# Fitting a nanobody to Cronobacter outer membrane protein X

The starting design was a 124-residue nanobody that sat mainly against loops of outer membrane protein X from Cronobacter.

Target: MKMNILKAFIGLSVLSSAYAFSANTISLNFAQGAIPGADHIRGGNIQLMHDIDSIGVAGAFTWIEKTKSDNYGKIKYASASLGPTFKLSDAITSYGQAGIACGSKFKGSQTEQTYGPSLSAGINVRANSYLSFNAGYEAGWIEHKQINILYTGFGFSF

Starting nanobody: EVQLVESGGGLVQPGGSLRLSCAASGFKFSVHAMSWVRQAPGKGLEWIGRIDSDGETYYNPSLESLVTISRDNSKNTLYLQMNSLRAEDTATYYCARDYGGHYGYYNLGGLDVWGQGTTVTVSS

Structure prediction before any mutation:
Amino acid sequence: MKMNILKAFIGLSVLSSAYAFSANTISLNFAQGAIPGADHIRGGNIQLMHDIDSIGVAGAFTWIEKTKSDNYGKIKYASASLGPTFKLSDAITSYGQAGIACGSKFKGSQTEQTYGPSLSAGINVRANSYLSFNAGYEAGWIEHKQINILYTGFGFSF
Amino acid sequence: EVQLVESGGGLVQPGGSLRLSCAASGFKFSVHAMSWVRQAPGKGLEWIGRIDSDGETYYNPSLESLVTISRDNSKNTLYLQMNSLRAEDTATYYCARDYGGHYGYYNLGGLDVWGQGTTVTVSS
Repeated sequence: MKMNILKAFIGLSVLSSAYAFSANTISLNFAQGAIPGADHIRGGNIQLMHDIDSIGVAGAFTWIEKTKSDNYGKIKYASASLGPTFKLSDAITSYGQAGIACGSKFKGSQTEQTYGPSLSAGINVRANSYLSFNAGYEAGWIEHKQINILYTGFGFSF
Repeated sequence: EVQLVESGGGLVQPGGSLRLSCAASGFKFSVHAMSWVRQAPGKGLEWIGRIDSDGETYYNPSLESLVTISRDNSKNTLYLQMNSLRAEDTATYYCARDYGGHYGYYNLGGLDVWGQGTTVTVSS
């Protein structure tokens, strides 16, 4: 595809001499999920990726919160995870992560905390030397229930 | 050790053709985009073009009719074919590993590994 809409973009690159090393990517993601027996839940996810060559490392932190409006119940979920990345092309990097999830329930002044594993996987698609799109899925197991989370957002490379 | 080594430069007459090679080692060439850049004596760097890991090419519009970039992932080699060379094409030619996007962005910081360059002189 030599004579296409990208020629104008290439011409603009020649005029734009911004310089950046792009081995690291921080992604800020909106997270949404479902817990069996509960309404929708929302939160965020932050992820760091470091490219080494075709294989790198990623780490992520996910948090989800639901507050019930007319009673004392509150549900929180958080996780921390780590795992490899796999570069599939110049633009596409996949990742798989495993970690520890923590679920918290609040009733009055008391807090109940439980722990379980988490697993996540996703892809990061680069648009240019510093901007990318990220989409991932996380499953966490708290008190024998599986919590499913989708996260999507933007990554910035440096 | 990650290395890029250009070869094929030399003296060529105006109107001639030349094919430059860039041998890559120490990394998985097949999943990286690559670029060619040149620098004429006393001038700044000029981006020539980029080739994605899947073989799609993108060129500087002012050079597109004069150059062709290709790659052979089985040989870890990047190529630059140049035709109808003129004295103004005299330059040092570099290959580089390119983390930059294909959406019209030239980025020397995104070119993280550079070769030492090969010199092309176009003269009668």

Numbering runs sequentially along each chain rather than following an antibody scheme. CDR1 lay across target D53, S54 and the stretch from K87 to D90. CDR2 gathered around target D90, while CDR3 reached target S22, R126 and A127.

All structures and outcomes here were computed rather than measured, with each effect judged by comparing scores for predicted interfaces. Every variant was made from the running best and compared with it, and all mutations were in the binder.

## The CDR1 contact and the CDR3 loop

V31D changed a CDR1 valine that rested against target K87, L88 and S89 and shared a backbone hydrogen bond with target D90. Predicted binding was greatly reduced. The nanobody could no longer be placed reliably, possibly because a carboxylate is costly to strip of water at a packed site.

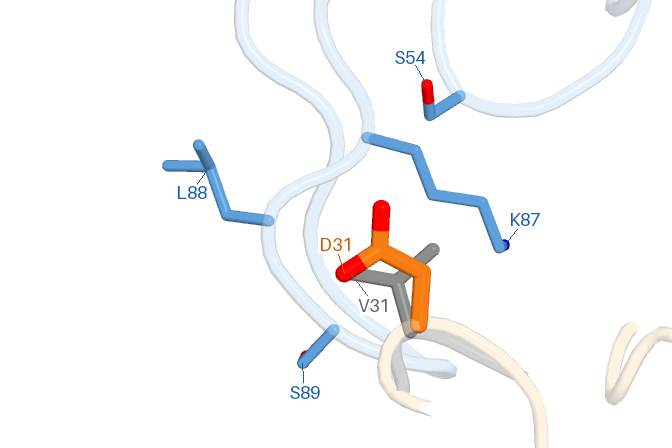
V31D near target K87, L88 and S89, with the old side chain in gray, the new one in orange and target residues in blue. Here and below, any dashes link polar atoms that lie close in one sampled model; the description keeps to bonds found in a majority of the models.

G101T added a side chain where CDR3 only grazed target A127, N128 and S129. It was computed to be highly unfavorable, and no dependable pose emerged. A beta-branched residue may have crowded the loop or excluded a backbone shape available to glycine.

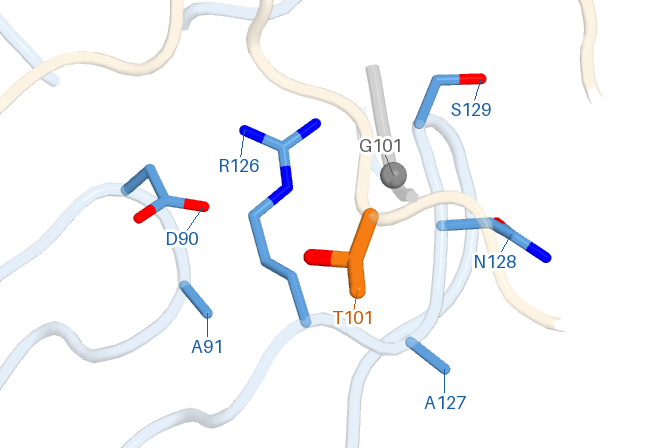
G101T beside target D90, A91 and R126 through S129.

V31I/Y105R enlarged the valine lying on target K87 through S89 and replaced a CDR3 tyrosine that had no consistent target contact. The pair was far inferior by the score and gave no trustworthy complex. The extra methyl group may not have fitted, but the arginine could equally have disturbed CDR3.

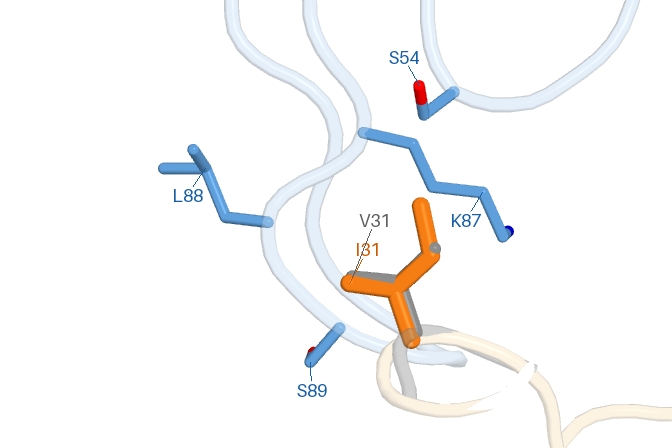
V31I with target S54, K87, L88 and S89.

V31S put a small polar residue against the same target patch, K87 through S89. This was predicted to be severely damaging, leaving the binding mode unresolved. Taken with the aspartate result, it suggested that valine's nonpolar packing mattered, since serine could in principle make the same backbone bond.

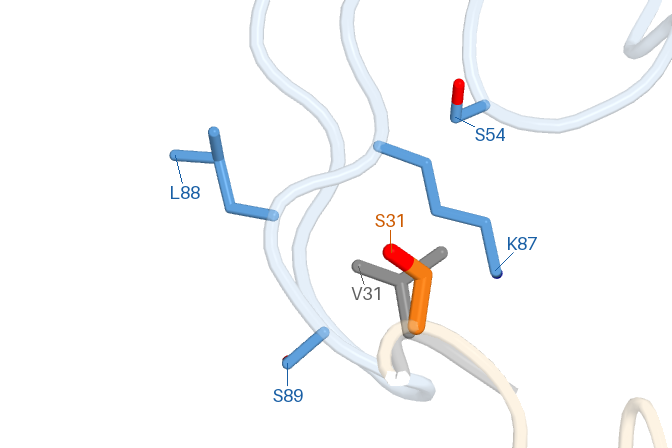
V31S shown against target S54 and K87 through S89.

H102K/G109Y altered two CDR3 residues at the fringe of the interface, the histidine brushing target A127 and the glycine brushing target F21. Predicted binding was improved, and this variant replaced the start as the running best. The nanobody shifted, with its K102 still only skimming target A127 and its Y109 just reaching target Y130. Such light contacts did not explain the gain, and neither mutation was tested alone.

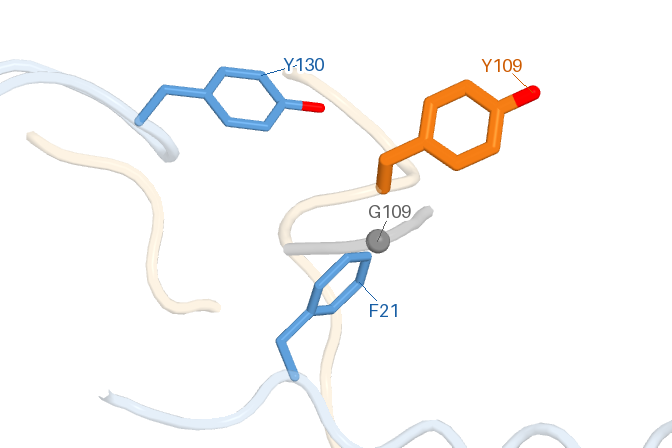
G109Y with target F21 and Y130.

G100T replaced a CDR3 glycine in marginal contact with target D90, N128 and S129. The variant was inferior by the score. In an altered pose, the threonine made only glancing contact with target A127 through S129, so it probably restricted the loop while adding little packing.

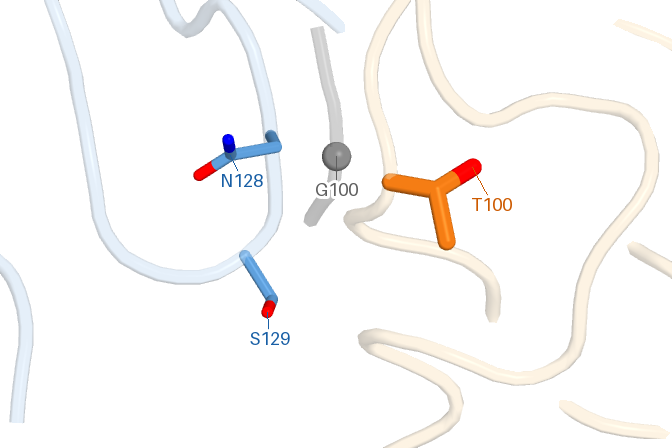
G100T next to target N128 and S129.

## Around target D90

S53Y exchanged a CDR2 serine that nestled against target D90 and hydrogen-bonded to both its side chain and its backbone. The mutation was expected to reduce affinity sharply. No credible pose remained, most likely because a bulky ring could not reproduce the short-range bonds of serine's hydroxyl.

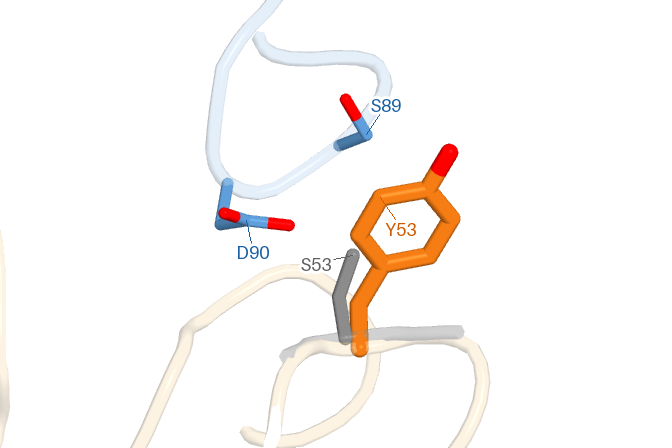
S53Y alongside target S89 and D90.

D52R reversed the charge of a CDR2 aspartate that pressed against target D90, itself negative. It was predicted to be advantageous and was carried forward. As the pose adjusted, binder R52 packed against target D90 and formed a salt bridge with it, while binder R50 lost its own bridge to that residue. Binder N107 also gained a hydrogen bond to target S129. Since one salt bridge replaced another, relief of charge repulsion was a plausible source of the benefit.

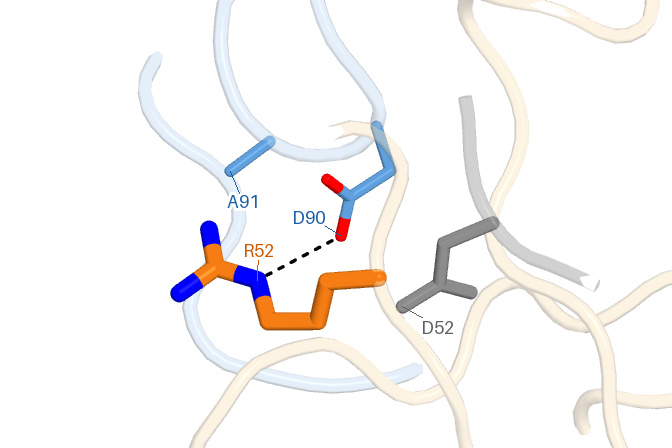
D52R with target D90 and A91.

A33Y placed a large aromatic group where a CDR1 alanine touched target D90. The result was far inferior by the score, with no reliable placement on the target. A site that accommodated a methyl group presumably lacked room for a ring.

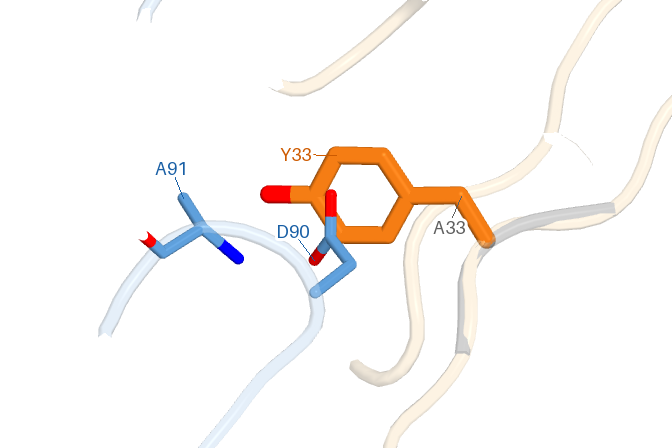
A33Y near target D90 and A91.

R52N/R97F removed both the arginine paired with target D90 and an arginine at the base of CDR3 that made no lasting target contact. Together they were computed to be strongly unfavorable, and the complex became uncertain. Losing the salt bridge could have contributed, but this variant could not separate that from the change in CDR3.

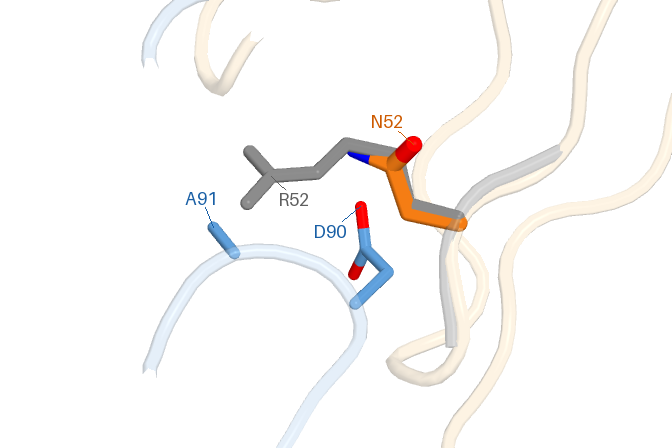
R52N beside target D90 and A91.

## CDR3 and the region of target D51 to S54

Y99L/N107G changed two CDR3 residues. The tyrosine by then hydrogen-bonded to target D51 and leaned on target R126, and the asparagine bonded to target S129. Predicted binding was reduced. The binder moved, its L99 settling on target F21 and its G107 holding no steady contact. A new backbone bond between binder K102 and target R126 apparently did not make up for the lost polar interactions.

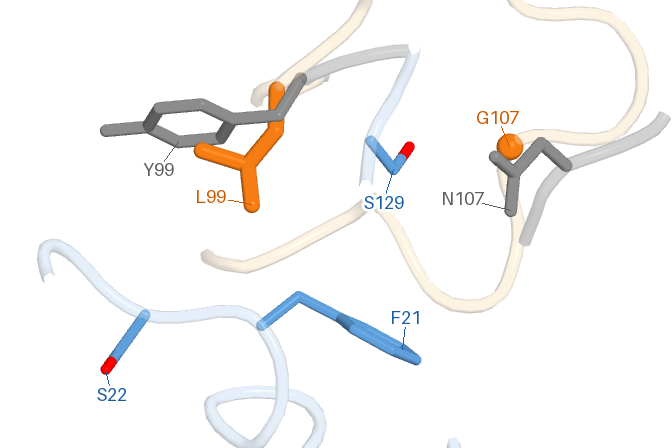
Y99L/N107G with target F21, S22 and S129.

R97F, this time alone, replaced the arginine at the CDR3 base that had no persistent partner on the target. It was predicted to be very damaging and yielded no convincing pose. This mutation was therefore enough to account for the R52N/R97F result, leaving the effect of R52N unknown. Target contacts offered no explanation, though the arginine may have supported the shape of CDR3.

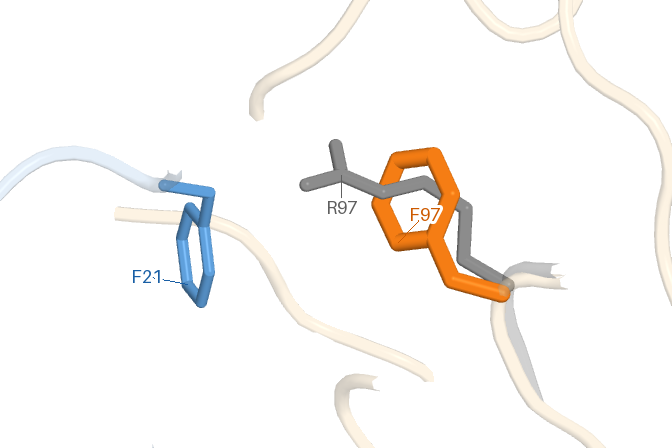
R97F shown with target F21.

K28F/N107G combined removal of the asparagine bonded to target S129 with a change in CDR1, where the lysine lay against target S54 and its backbone bonded to target D53. A large reduction in affinity was expected, and the binder's position could not be established. N107G had appeared in a milder loss earlier, which cast suspicion on phenylalanine at this polar site without isolating it.

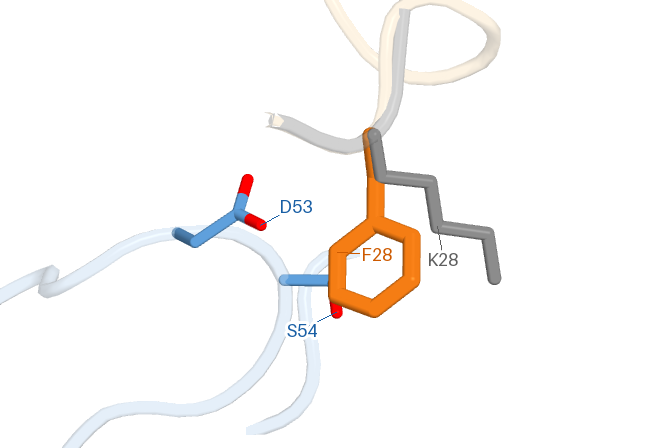
K28F next to target D53 and S54.

Y99F removed only the hydroxyl from the tyrosine that bonded to target D51 and rested on target R126. The change was computed to be unfavorable. In the shifted complex, the ring lay against target S22 and the bond to target D51 was gone. Both replacements at this position lacked that bond, suggesting that the hydroxyl helped locate the loop.

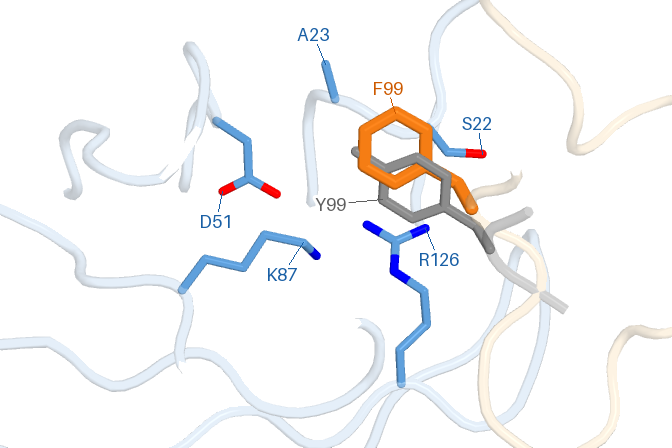
Y99F among target S22, A23, D51, K87 and R126.

K28T/H32Y changed the CDR1 lysine beside target D53 and S54, along with a histidine that bonded to target D53 and packed against target K87. This variant was superior by the score and became the running best. With some movement of the binder, T28 kept the backbone bond and added hydrogen bonds to target D53 and S54. Binder Y32 stayed against target K87 and bonded to the backbone of target D53. Hydroxyl groups seemed to suit this polar loop, although the credit could not be divided between the mutations.

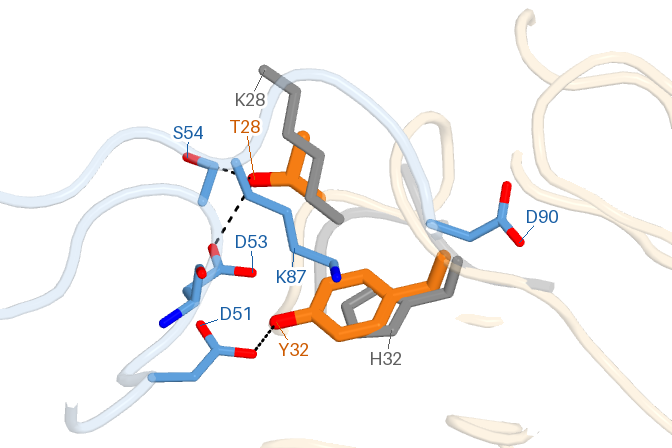
K28T/H32Y with target D51, D53, S54, K87 and D90.

## The flanks at target D53 and S129

Y32R/Y109W replaced the CDR1 tyrosine contacting target D53 and K87, and the CDR3 tyrosine that now packed against target F21, S129 and Y130. Predicted binding was drastically reduced, with no well-defined complex to inspect. Arginine might have been repelled by target K87, or tryptophan might have been too large for its site.

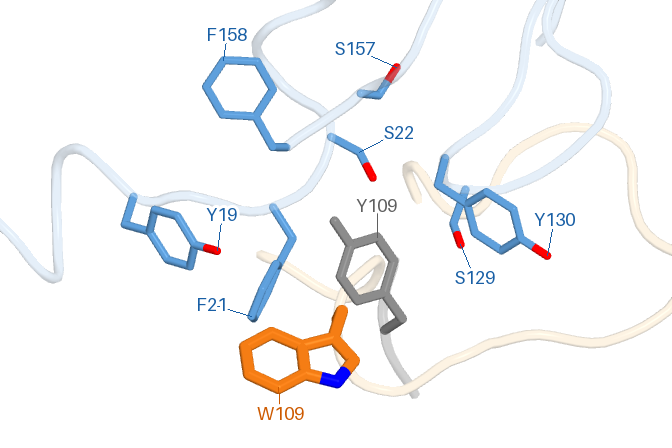
Y109W amid target residues including F21, S129, Y130 and F158.

F27R/R52L changed a CDR1 phenylalanine that scarcely reached target D53 and the CDR2 arginine bridged to target D90. The pair was predicted to be tolerated, scoring about the same, so the running best was retained. Binder L52 still packed against target D90, without a salt bridge. In the rearranged pose, binder R27 lay on target I55 and bonded through its backbone to target D53, while binder V2 and V31 gained packing on target D53 and L88, respectively. Binder T28 lost its bonds to target D53, and binder Y32 switched to the backbone of target S54. Either the new contacts offset the losses, or the salt bridge mattered little once the acid at position 52 was gone.

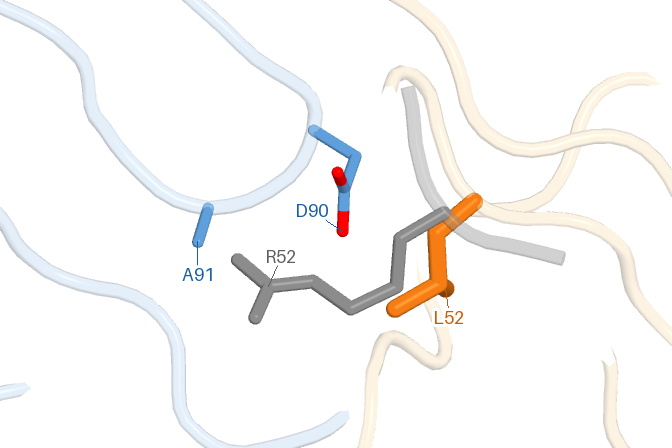
R52L near target D90 and A91.

G101H introduced a ring at the CDR3 glycine that now lightly touched target D90, A127 and N128. It was expected to reduce affinity. The histidine packed against target S129 and hydrogen-bonded to it, but the pose moved. Binder Y103 lost its packing and backbone bond with target A127, and binder Y32 lost its bond to the backbone of target D53. The local gain seemingly cost more elsewhere.

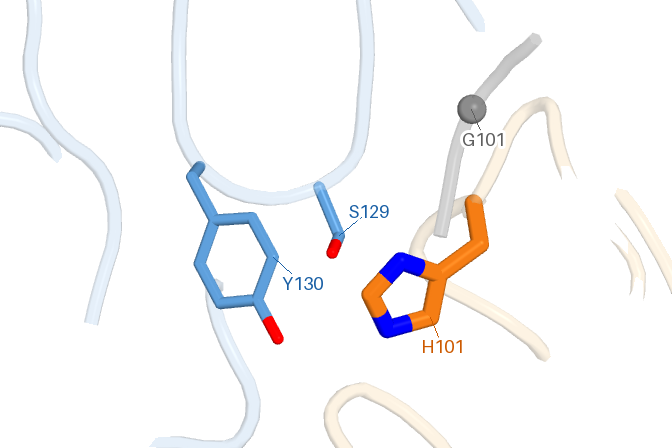
G101H beside target S129 and Y130.

## What this target wants from a binder

The best design overall carried K28T/H32Y/D52R/H102K/G109Y. It was far superior to the start by the score, although its predicted interface was only moderately confident.

Final nanobody: EVQLVESGGGLVQPGGSLRLSCAASGFTFSVYAMSWVRQAPGKGLEWIGRIRSDGETYYNPSLESLVTISRDNSKNTLYLQMNSLRAEDTATYYCARDYGGKYGYYNLYGLDVWGQGTTVTVSS

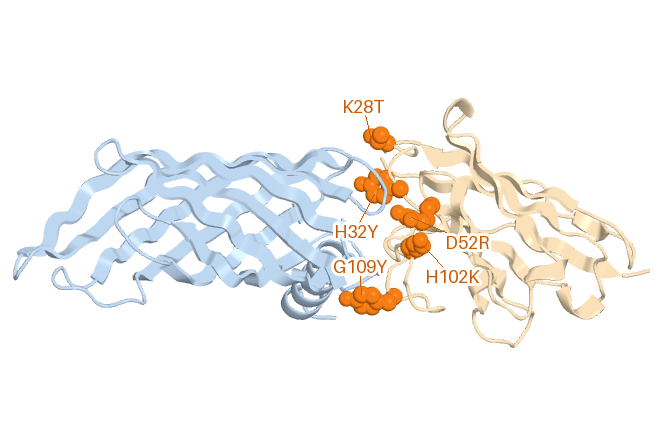
The whole final complex, with the target in pale blue, the binder in pale orange and side chains that differ from the start as orange spheres.

The predictions favored a close fit around target D90, with binder V31 supplying nonpolar packing and a backbone bond, A33 staying small, and S53 offering a compact hydroxyl. At binder position 52 they preferred arginine to aspartate, while leucine was tolerated alongside F27R. Near target D53, S54 and K87, they favored the hydroxyl-bearing binder pair T28 and Y32.

In CDR3, the preferred arrangement had Y99 bonding to target D51, Y103 pairing its backbone with target A127, and Y109, introduced together with K102, lying against target F21, S129 and Y130. The predictions also favored keeping binder R97, G100 and G101, despite their having little or no target contact. They argued against an acid facing target D90, aspartate or serine at binder position 31, large rings at 33 or 53, and added bulk at 100 or 101.